A tyrosine on a β-strand of the target, the Bacillota transcriptional regulator MraZ, met the starting binder in two ways: it hydrogen-bonded to the backbone of a loop and lay against the side chains of a helix. The binder was a 72-residue minibinder with four helices. All structures and binding effects described here, however plausible, were computed rather than measured.

Target sequence: MAMYGEFTHRVDDKGRVVLPVSMREVLGDKFVIAKSVDSTLKILYLYTRKDWENIIESAARIAAKDRNKAVYVRLLSASGKDTELDSQNRVLIPIELRNYANLGKEAVLLGYNNRVEIWNKESYFSVIPDDSVISEEQAQEYADNVAAILEEIPLA

Starting binder: MDRLEEIFEEFYERMRPDFPREAEELRRLFEEYGEDGLIFFVLTTPGGSDPFKRALIEAFRAALEVYRARRR

Here is the predicted structure of the unmutated complex.
Amino acid sequence: MAMYGEFTHRVDDKGRVVLPVSMREVLGDKFVIAKSVDSTLKILYLYTRKDWENIIESAARIAAKDRNKAVYVRLLSASGKDTELDSQNRVLIPIELRNYANLGKEAVLLGYNNRVEIWNKESYFSVIPDDSVISEEQAQEYADNVAAILEEIPLA
Amino acid sequence: MDRLEEIFEEFYERMRPDFPREAEELRRLFEEYGEDGLIFFVLTTPGGSDPFKRALIEAFRAALEVYRARRR
Repeated sequence: MAMYGEFTHRVDDKGRVVLPVSMREVLGDKFVIAKSVDSTLKILYLYTRKDWENIIESAARIAAKDRNKAVYVRLLSASGKDTELDSQNRVLIPIELRNYANLGKEAVLLGYNNRVEIWNKESYFSVIPDDSVISEEQAQEYADNVAAILEEIPLA
Repeated sequence: MDRLEEIFEEFYERMRPDFPREAEELRRLFEEYGEDGLIFFVLTTPGGSDPFKRALIEAFRAALEVYRARRR
């Protein structure tokens, strides 16, 4: 089942946000909330535990090869926190993470690649083209890219 | 050519015209860290509002997952 969708949801007074069904079906009830690697964007991620473990394992192997990356890997690992949905299908975003991502009373939840990105609403829409609908040219280019990539997936 | 290198080259060339910064980061990660660099890239690179970037990253991840499953 593929995760999808772009939703603008309210963040309640305690920092909870409802997770849409398409995202819940992929993440399950227990998952990881973490900060973005690219600090210029100030995004939060919801990862499956499997994906989070893969990130940490790959980062650890990178740090073993490059001492300068070891500090970065520790900061990345420390940003992740186990979390879960409550009985109303909401995730609690701790205040330090809401401050990191500049979340106000609304946040954008974007699902793709089996993870959720949680954005400041104004930041998210400042990088979107004014047109919220993909042009016919963009749609054709997208279809061509996907088809070409799928035809070239190697078999090891 | 190594099958992993073929995957890298395919996605590098598809990203480079529209996403040159991401393509360059992908290249650096692969050259220095190999498979681990590719895994790190696909799992940490934000898609944001750009549907073309999201589609490429998802396809790249799918290719990596097939490669990794068959290597075992």

Each mutant was made from the best design so far, the incumbent, and compared with it. Substituted positions always belong to the binder.

## Position 17

The first mutant changed P to R at position 17, in helix 1, where the proline had no steady contact with the target. Predicted affinity increased, and the mutant became the incumbent. The arginine made no lasting contact either, so the interface did not explain the gain.

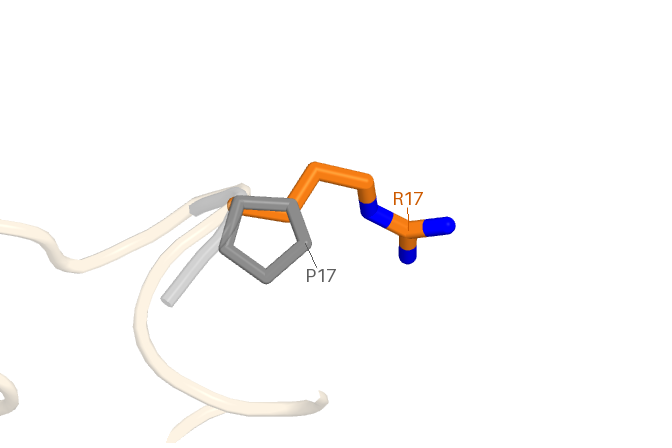
P to R at position 17, with no target residue near enough to draw; close-ups show the old side chain in gray, the new in orange and target residues in blue. These views use one predicted model apiece and draw its polar contacts as dashes; the text counts only contacts that most of the models share.

## Position 48

G to D at position 48 altered a loop glycine whose backbone hydrogen-bonded to target E117. The substitution was computed to be highly unfavorable. No reliable pose emerged, perhaps because aspartate put a negative charge beside E117 and restricted the loop's backbone.

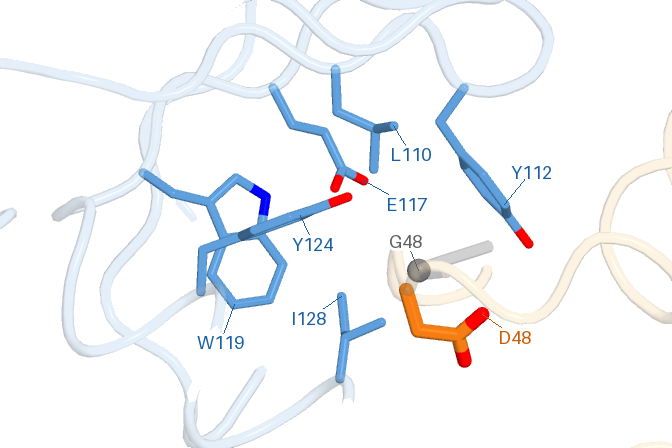
G to D at position 48, with target Y112, E117 and W119.

## Positions 7 and 47

I to Y at position 7 was paired with G to Y at position 47. The helix 1 isoleucine had touched target I153 and L155, while the loop glycine's backbone bonded to target Y112 and E117. This was a far poorer predicted binder, with no dependable pose. A ring may not have fitted where the loop hugged the target's strands, though neither substitution was tested alone.

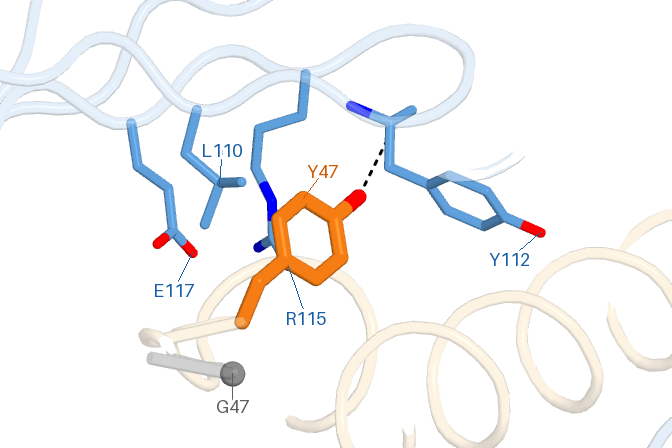
G to Y at position 47, with target Y112, R115 and E117.

## Position 33

In helix 2, Y to V at position 33 replaced a ring that rested on target I62 and D66 and hydrogen-bonded to the latter. The modelled interaction got much weaker, and the binder could not be placed with confidence. Valine probably lacked the reach, and it had no hydroxyl to offer.

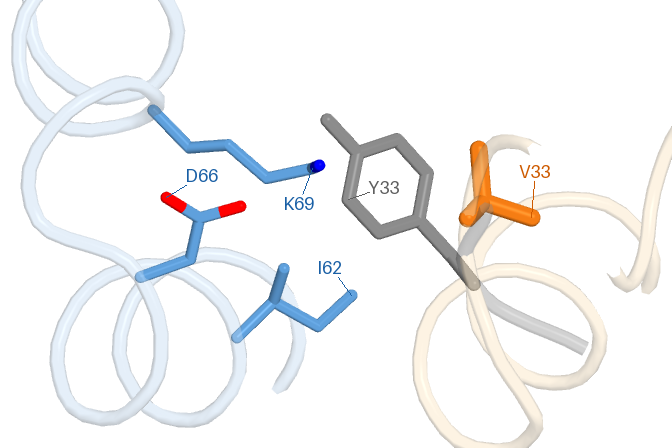
Y to V at position 33, with target I62, D66 and K69.

## Position 54

R to A at position 54 shortened a helix 4 side chain that lay across target L110 and Y112. Predicted affinity decreased sharply, and no convincing complex formed in the model. Arginine's long stem had likely served as a packing surface that a methyl group could not replace.

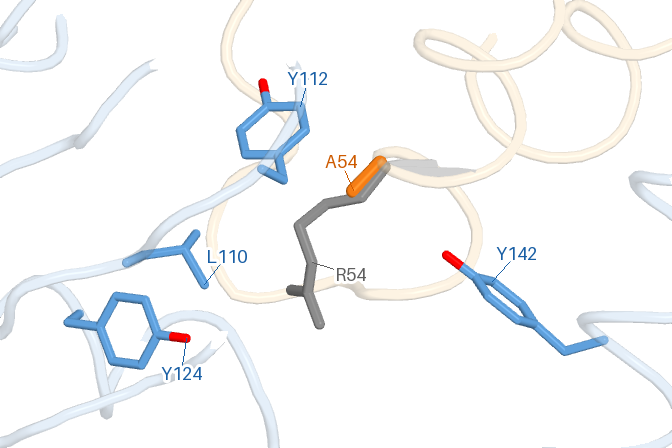
R to A at position 54, overlaid on the earlier pose, with target L110 and Y112.

## Positions 10 and 66

This mutant combined E to I at position 10 with V to I at position 66. The helix 1 glutamate had touched target I153 near the like-charged E152, and the helix 4 valine had touched target L155. The pair was computed to be unfavorable. Both isoleucines kept those packing partners and the charge repulsion was gone, leaving the loss unexplained.

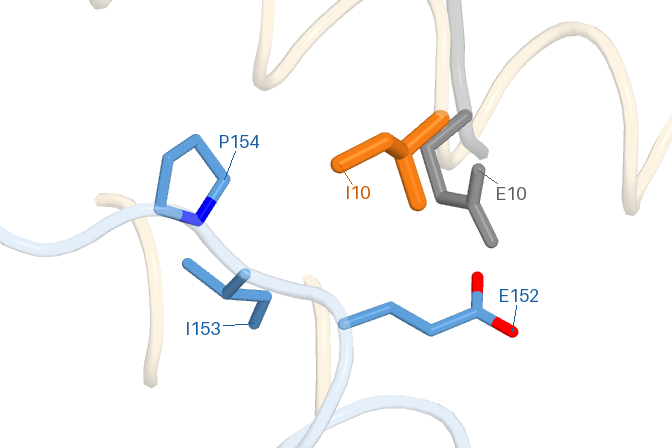
E to I at position 10, with target E152, I153 and P154.

## Positions 49 and 63

S to I at position 49 came with A to Y at position 63. The loop serine had sat against target Y124 and I128, and the helix 4 alanine had grazed target L150, I153 and L155. Predicted affinity was essentially unchanged, so the incumbent stayed. The isoleucine met target Y124, F125 and P129, and the tyrosine settled on L150 and I153, but the added packing brought no net benefit.

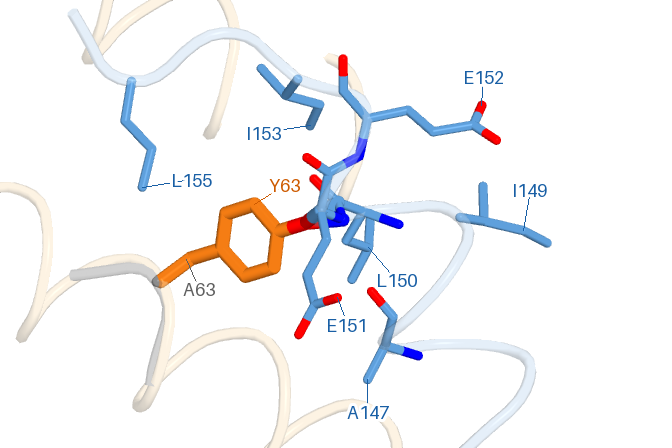
A to Y at position 63, with target L150, I153 and L155.

## Positions 33 and 55

Y to I at position 33 removed the ring from target I62 and D66, while A to M at position 55 enlarged a helix 4 residue that only brushed target V146. The result was a much poorer predicted binder, without a trustworthy pose. Losing the tyrosine could have sufficed, as with valine, although the methionine may have contributed.

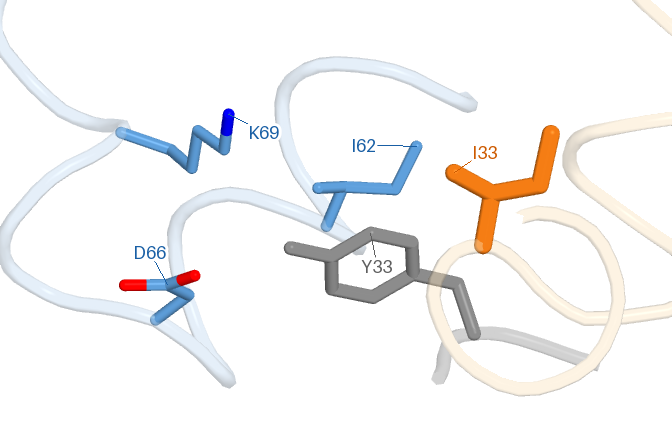
Y to I at position 33, overlaid on the earlier pose, with target I62, D66 and K69.

## Position 61

R to Y at position 61 replaced a helix 4 arginine that formed a salt bridge with target D51 and hydrogen bonds with target N113. The modelled interaction got weaker. Tyrosine hydrogen-bonded to D51 and leaned on target N113 and N114, apparently an inadequate substitute for the charged network.

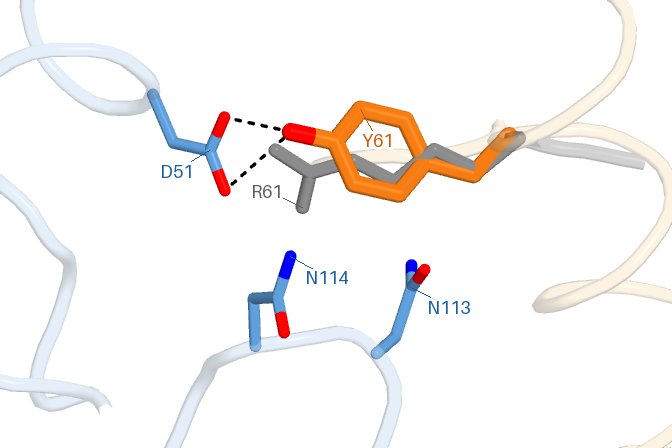
R to Y at position 61, with target D51, N113 and N114.

## Positions 36 and 51

D to T at position 36 accompanied P to K at position 51. The helix 3 aspartate had touched target S58 and formed a salt bridge with target R61, and the helix 4 proline had rested on target I134 and Y142. Predicted affinity decreased steeply, and the pose became uncertain. Either the lost ion pair or a new charge on a hydrophobic patch could have been responsible.

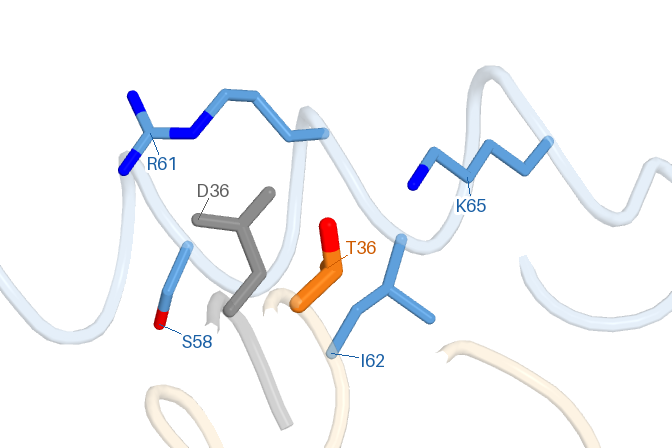
D to T at position 36, overlaid on the earlier pose, with target S58, R61 and I62.

## Positions 49 and 52

S to P at position 49 was made with F to L at position 52. The serine had contacted target Y124 and I128, and the helix 4 phenylalanine target Y142. The modelled interaction got stronger, and both substitutions were carried forward. Proline added target V127 to the serine's partners, while leucine stayed on Y142. A stiffer, better-fitting loop was a plausible cause, but the two effects were not separated.

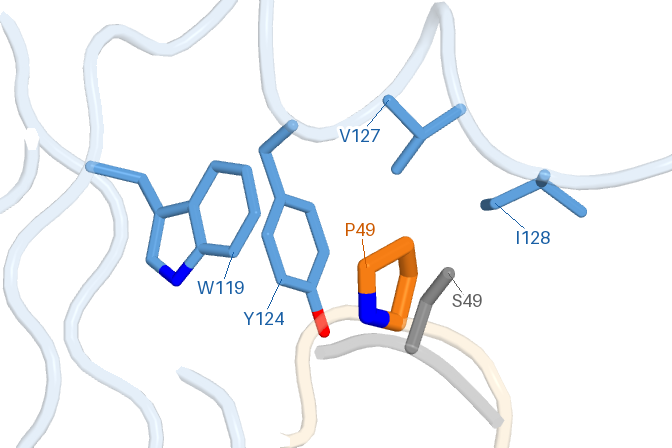
S to P at position 49, with target W119, Y124, V127 and I128.

## Position 54 again

R to L at position 54 put a branched hydrophobe in place of the arginine spanning target L110 and Y112. It proved highly unfavorable in the computation. Leucine held Y112 but lost L110, and binder E58 slipped off Y112. Together with the alanine mutant, this suggested that length, and possibly charge, mattered more than hydrophobicity alone.

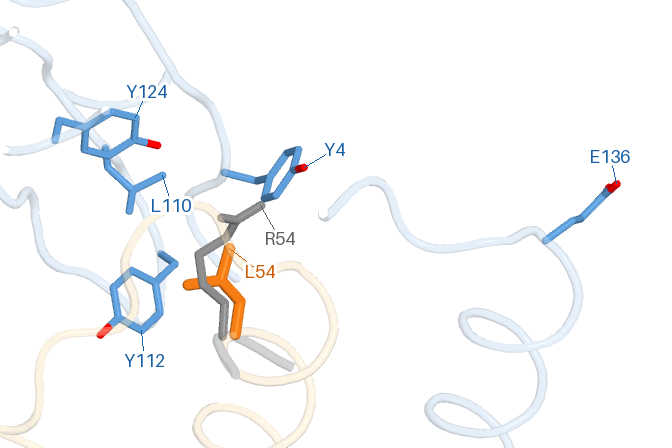
R to L at position 54, with target L110, Y112 and Y124.

## Positions 14 and 39

R to W at position 14 joined I to Q at position 39. The helix 1 arginine had skimmed target I149, and the helix 3 isoleucine had touched target S58. Predicted affinity hardly moved, and neither substitution was kept. Tryptophan spread over target N145, V146 and I149, while glutamine remained on S58. The extra contact either counted for little or was offset by the glutamine.

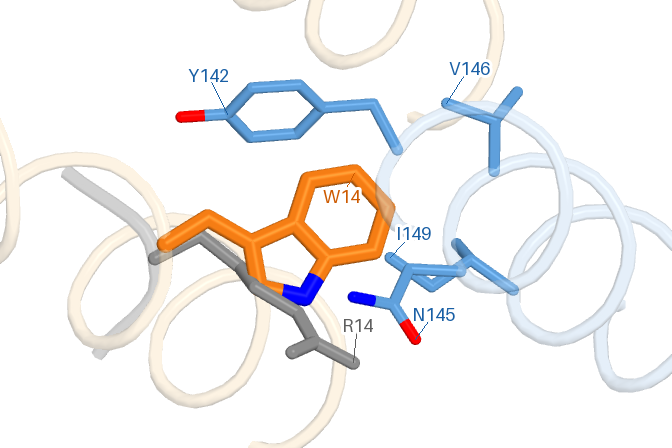
R to W at position 14, with target N145, V146 and I149.

## Positions 43 and 52

This mutant carried L to F at position 43 and L to Q at position 52. The first leucine, in helix 3, had packed against target N54 and I55, its backbone bonding to target Y47 and R115. The second had touched target Y142. The modelled interaction was about as strong as before, and the incumbent stood. Phenylalanine kept its predecessor's contacts and added target D51, while glutamine let go of Y142, so a gain and a loss may have cancelled.

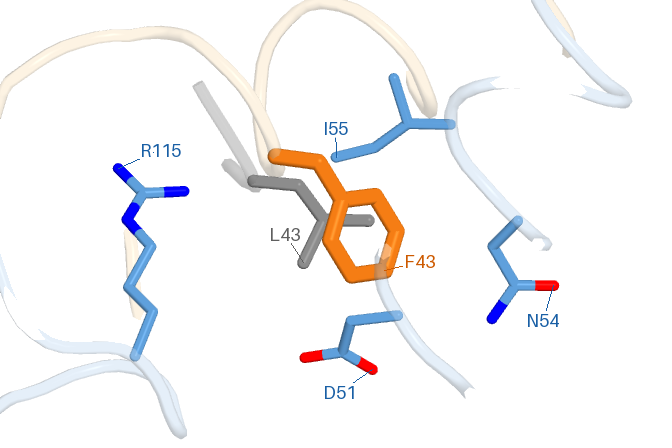
L to F at position 43, with target D51, N54, I55 and R115.

## Positions 11 and 50

F to V at position 11, in helix 1, was combined with D to N at position 50, in the loop. Neither old residue had a steady target contact in the incumbent. The mutant was a better predicted binder and took over. Valine and asparagine also stayed clear of the target, although binder R3 gained contact with target I153. The effect was presumably indirect and could not be assigned to either substitution.

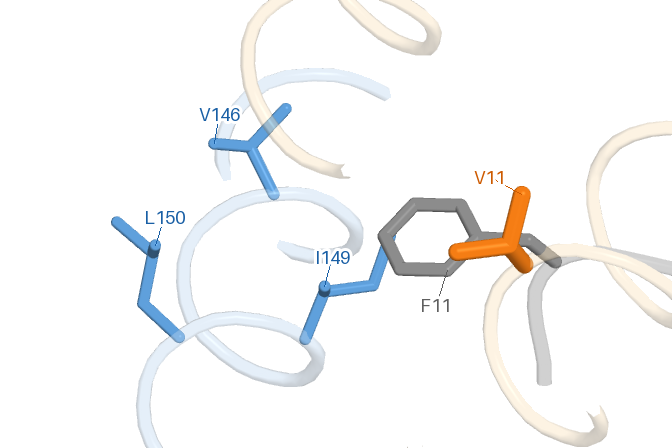
F to V at position 11, with target V146, I149 and L150.

## Positions 43 and 55

L to A at position 43 trimmed the side chain lying on target N54 and I55, and A to Q at position 55 lengthened one that grazed target Y142. Predicted affinity decreased greatly. Alanine preserved the backbone bonds but lost N54, glutamine made only glancing contacts, and binder F40 came away from target I55 and L76. Looser packing along helix 3 was a likely cause, though either substitution could have produced it.

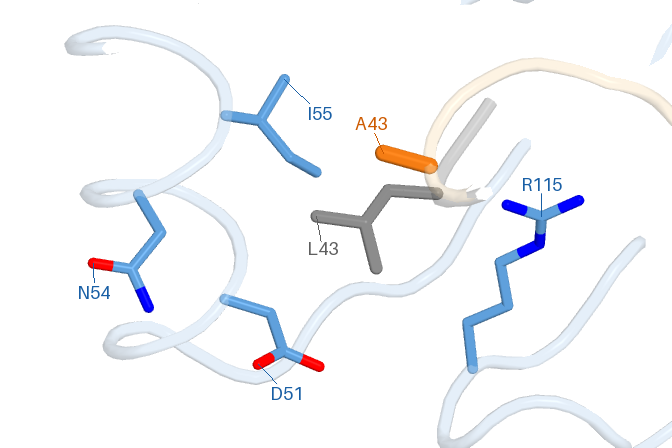
L to A at position 43, with target N54, I55 and R115.

## Positions 36 and 55

D to F at position 36 was tried with A to K at position 55. The aspartate had paired with target R61, and the alanine had lightly touched target Y142. The combination was computed to be very unfavorable and gave no credible pose. The lost salt bridge or crowding at either position might have accounted for it.

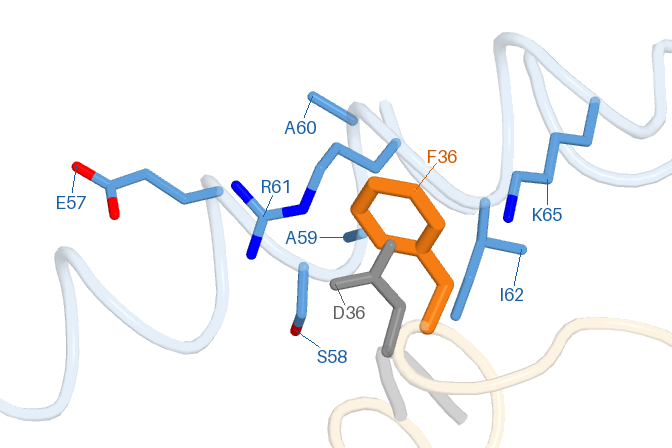
D to F at position 36, overlaid on the earlier pose, with target S58, R61 and K65.

## Positions 6 and 49

E to S at position 6 changed a helix 1 residue with no steady target contact, and P to L at position 49 replaced the proline nestled among target W119, Y124, V127 and I128. The modelled interaction got far weaker. Serine made no lasting contact, leucine retained only Y124, and binder I57 lost target Y112. This pointed to a disturbed loop, without excluding an effect of the serine.

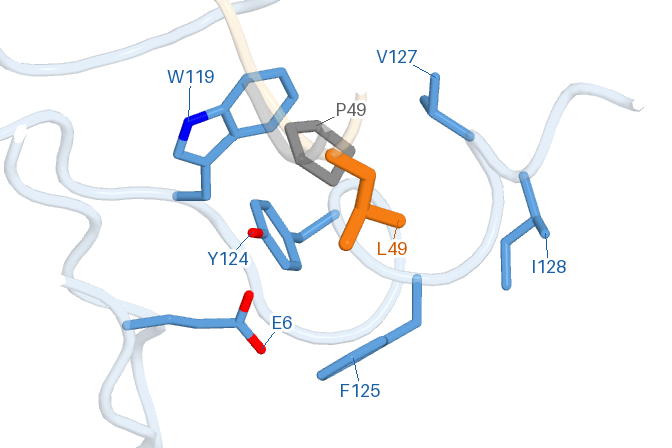
P to L at position 49, with target W119, Y124, V127 and I128.

## The best design

The best design came from the mutant at positions 11 and 50, and carried V11, R17, P49, N50 and L52. It was a far better predicted binder than the start, with a confidently modelled interface.

Final binder: MDRLEEIFEEVYERMRRDFPREAEELRRLFEEYGEDGLIFFVLTTPGGPNPLKRALIEAFRAALEVYRARRR

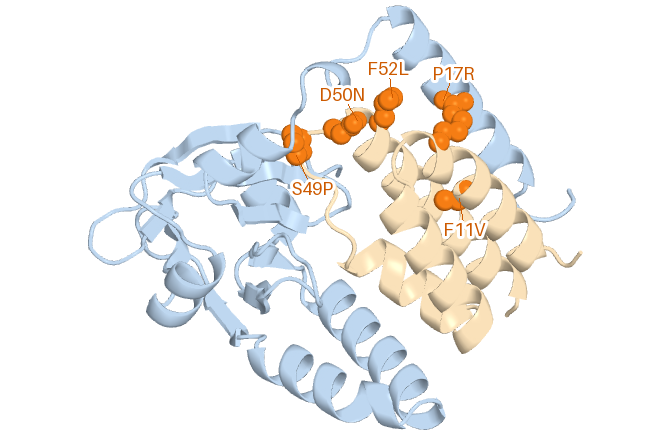
The final complex, with the target pale blue, the binder pale orange and the side chains that differ from the start as orange spheres.

## What MraZ wants from a binder

The predictions favored a binder whose backbone, from position 42 to 48, hydrogen-bonded to target Y45, Y47, Y112, N113, R115 and E117. They favored glycine at 48 and probably 47, followed by a compact proline at 49 against target W119, Y124, V127 and I128.

Single substitutions gave the clearest support to three side chains: a long arginine at 54 across target L110 and Y112, an arginine at 61 for target D51 and N113, and a tyrosine at 33 for target I62 and D66. Paired substitutions suggested, less firmly, aspartate at 36 for target R61, a large hydrophobe at 43 and a small residue at 55. Binder F40, never varied, covered a hydrophobic patch around target I55 and I62.

The computed results argued against adding charge or bulk at the loop glycines and against trading long polar side chains for short hydrophobic ones. Larger hydrophobes facing the target's C-terminal end brought no predicted gain in the pairs tried.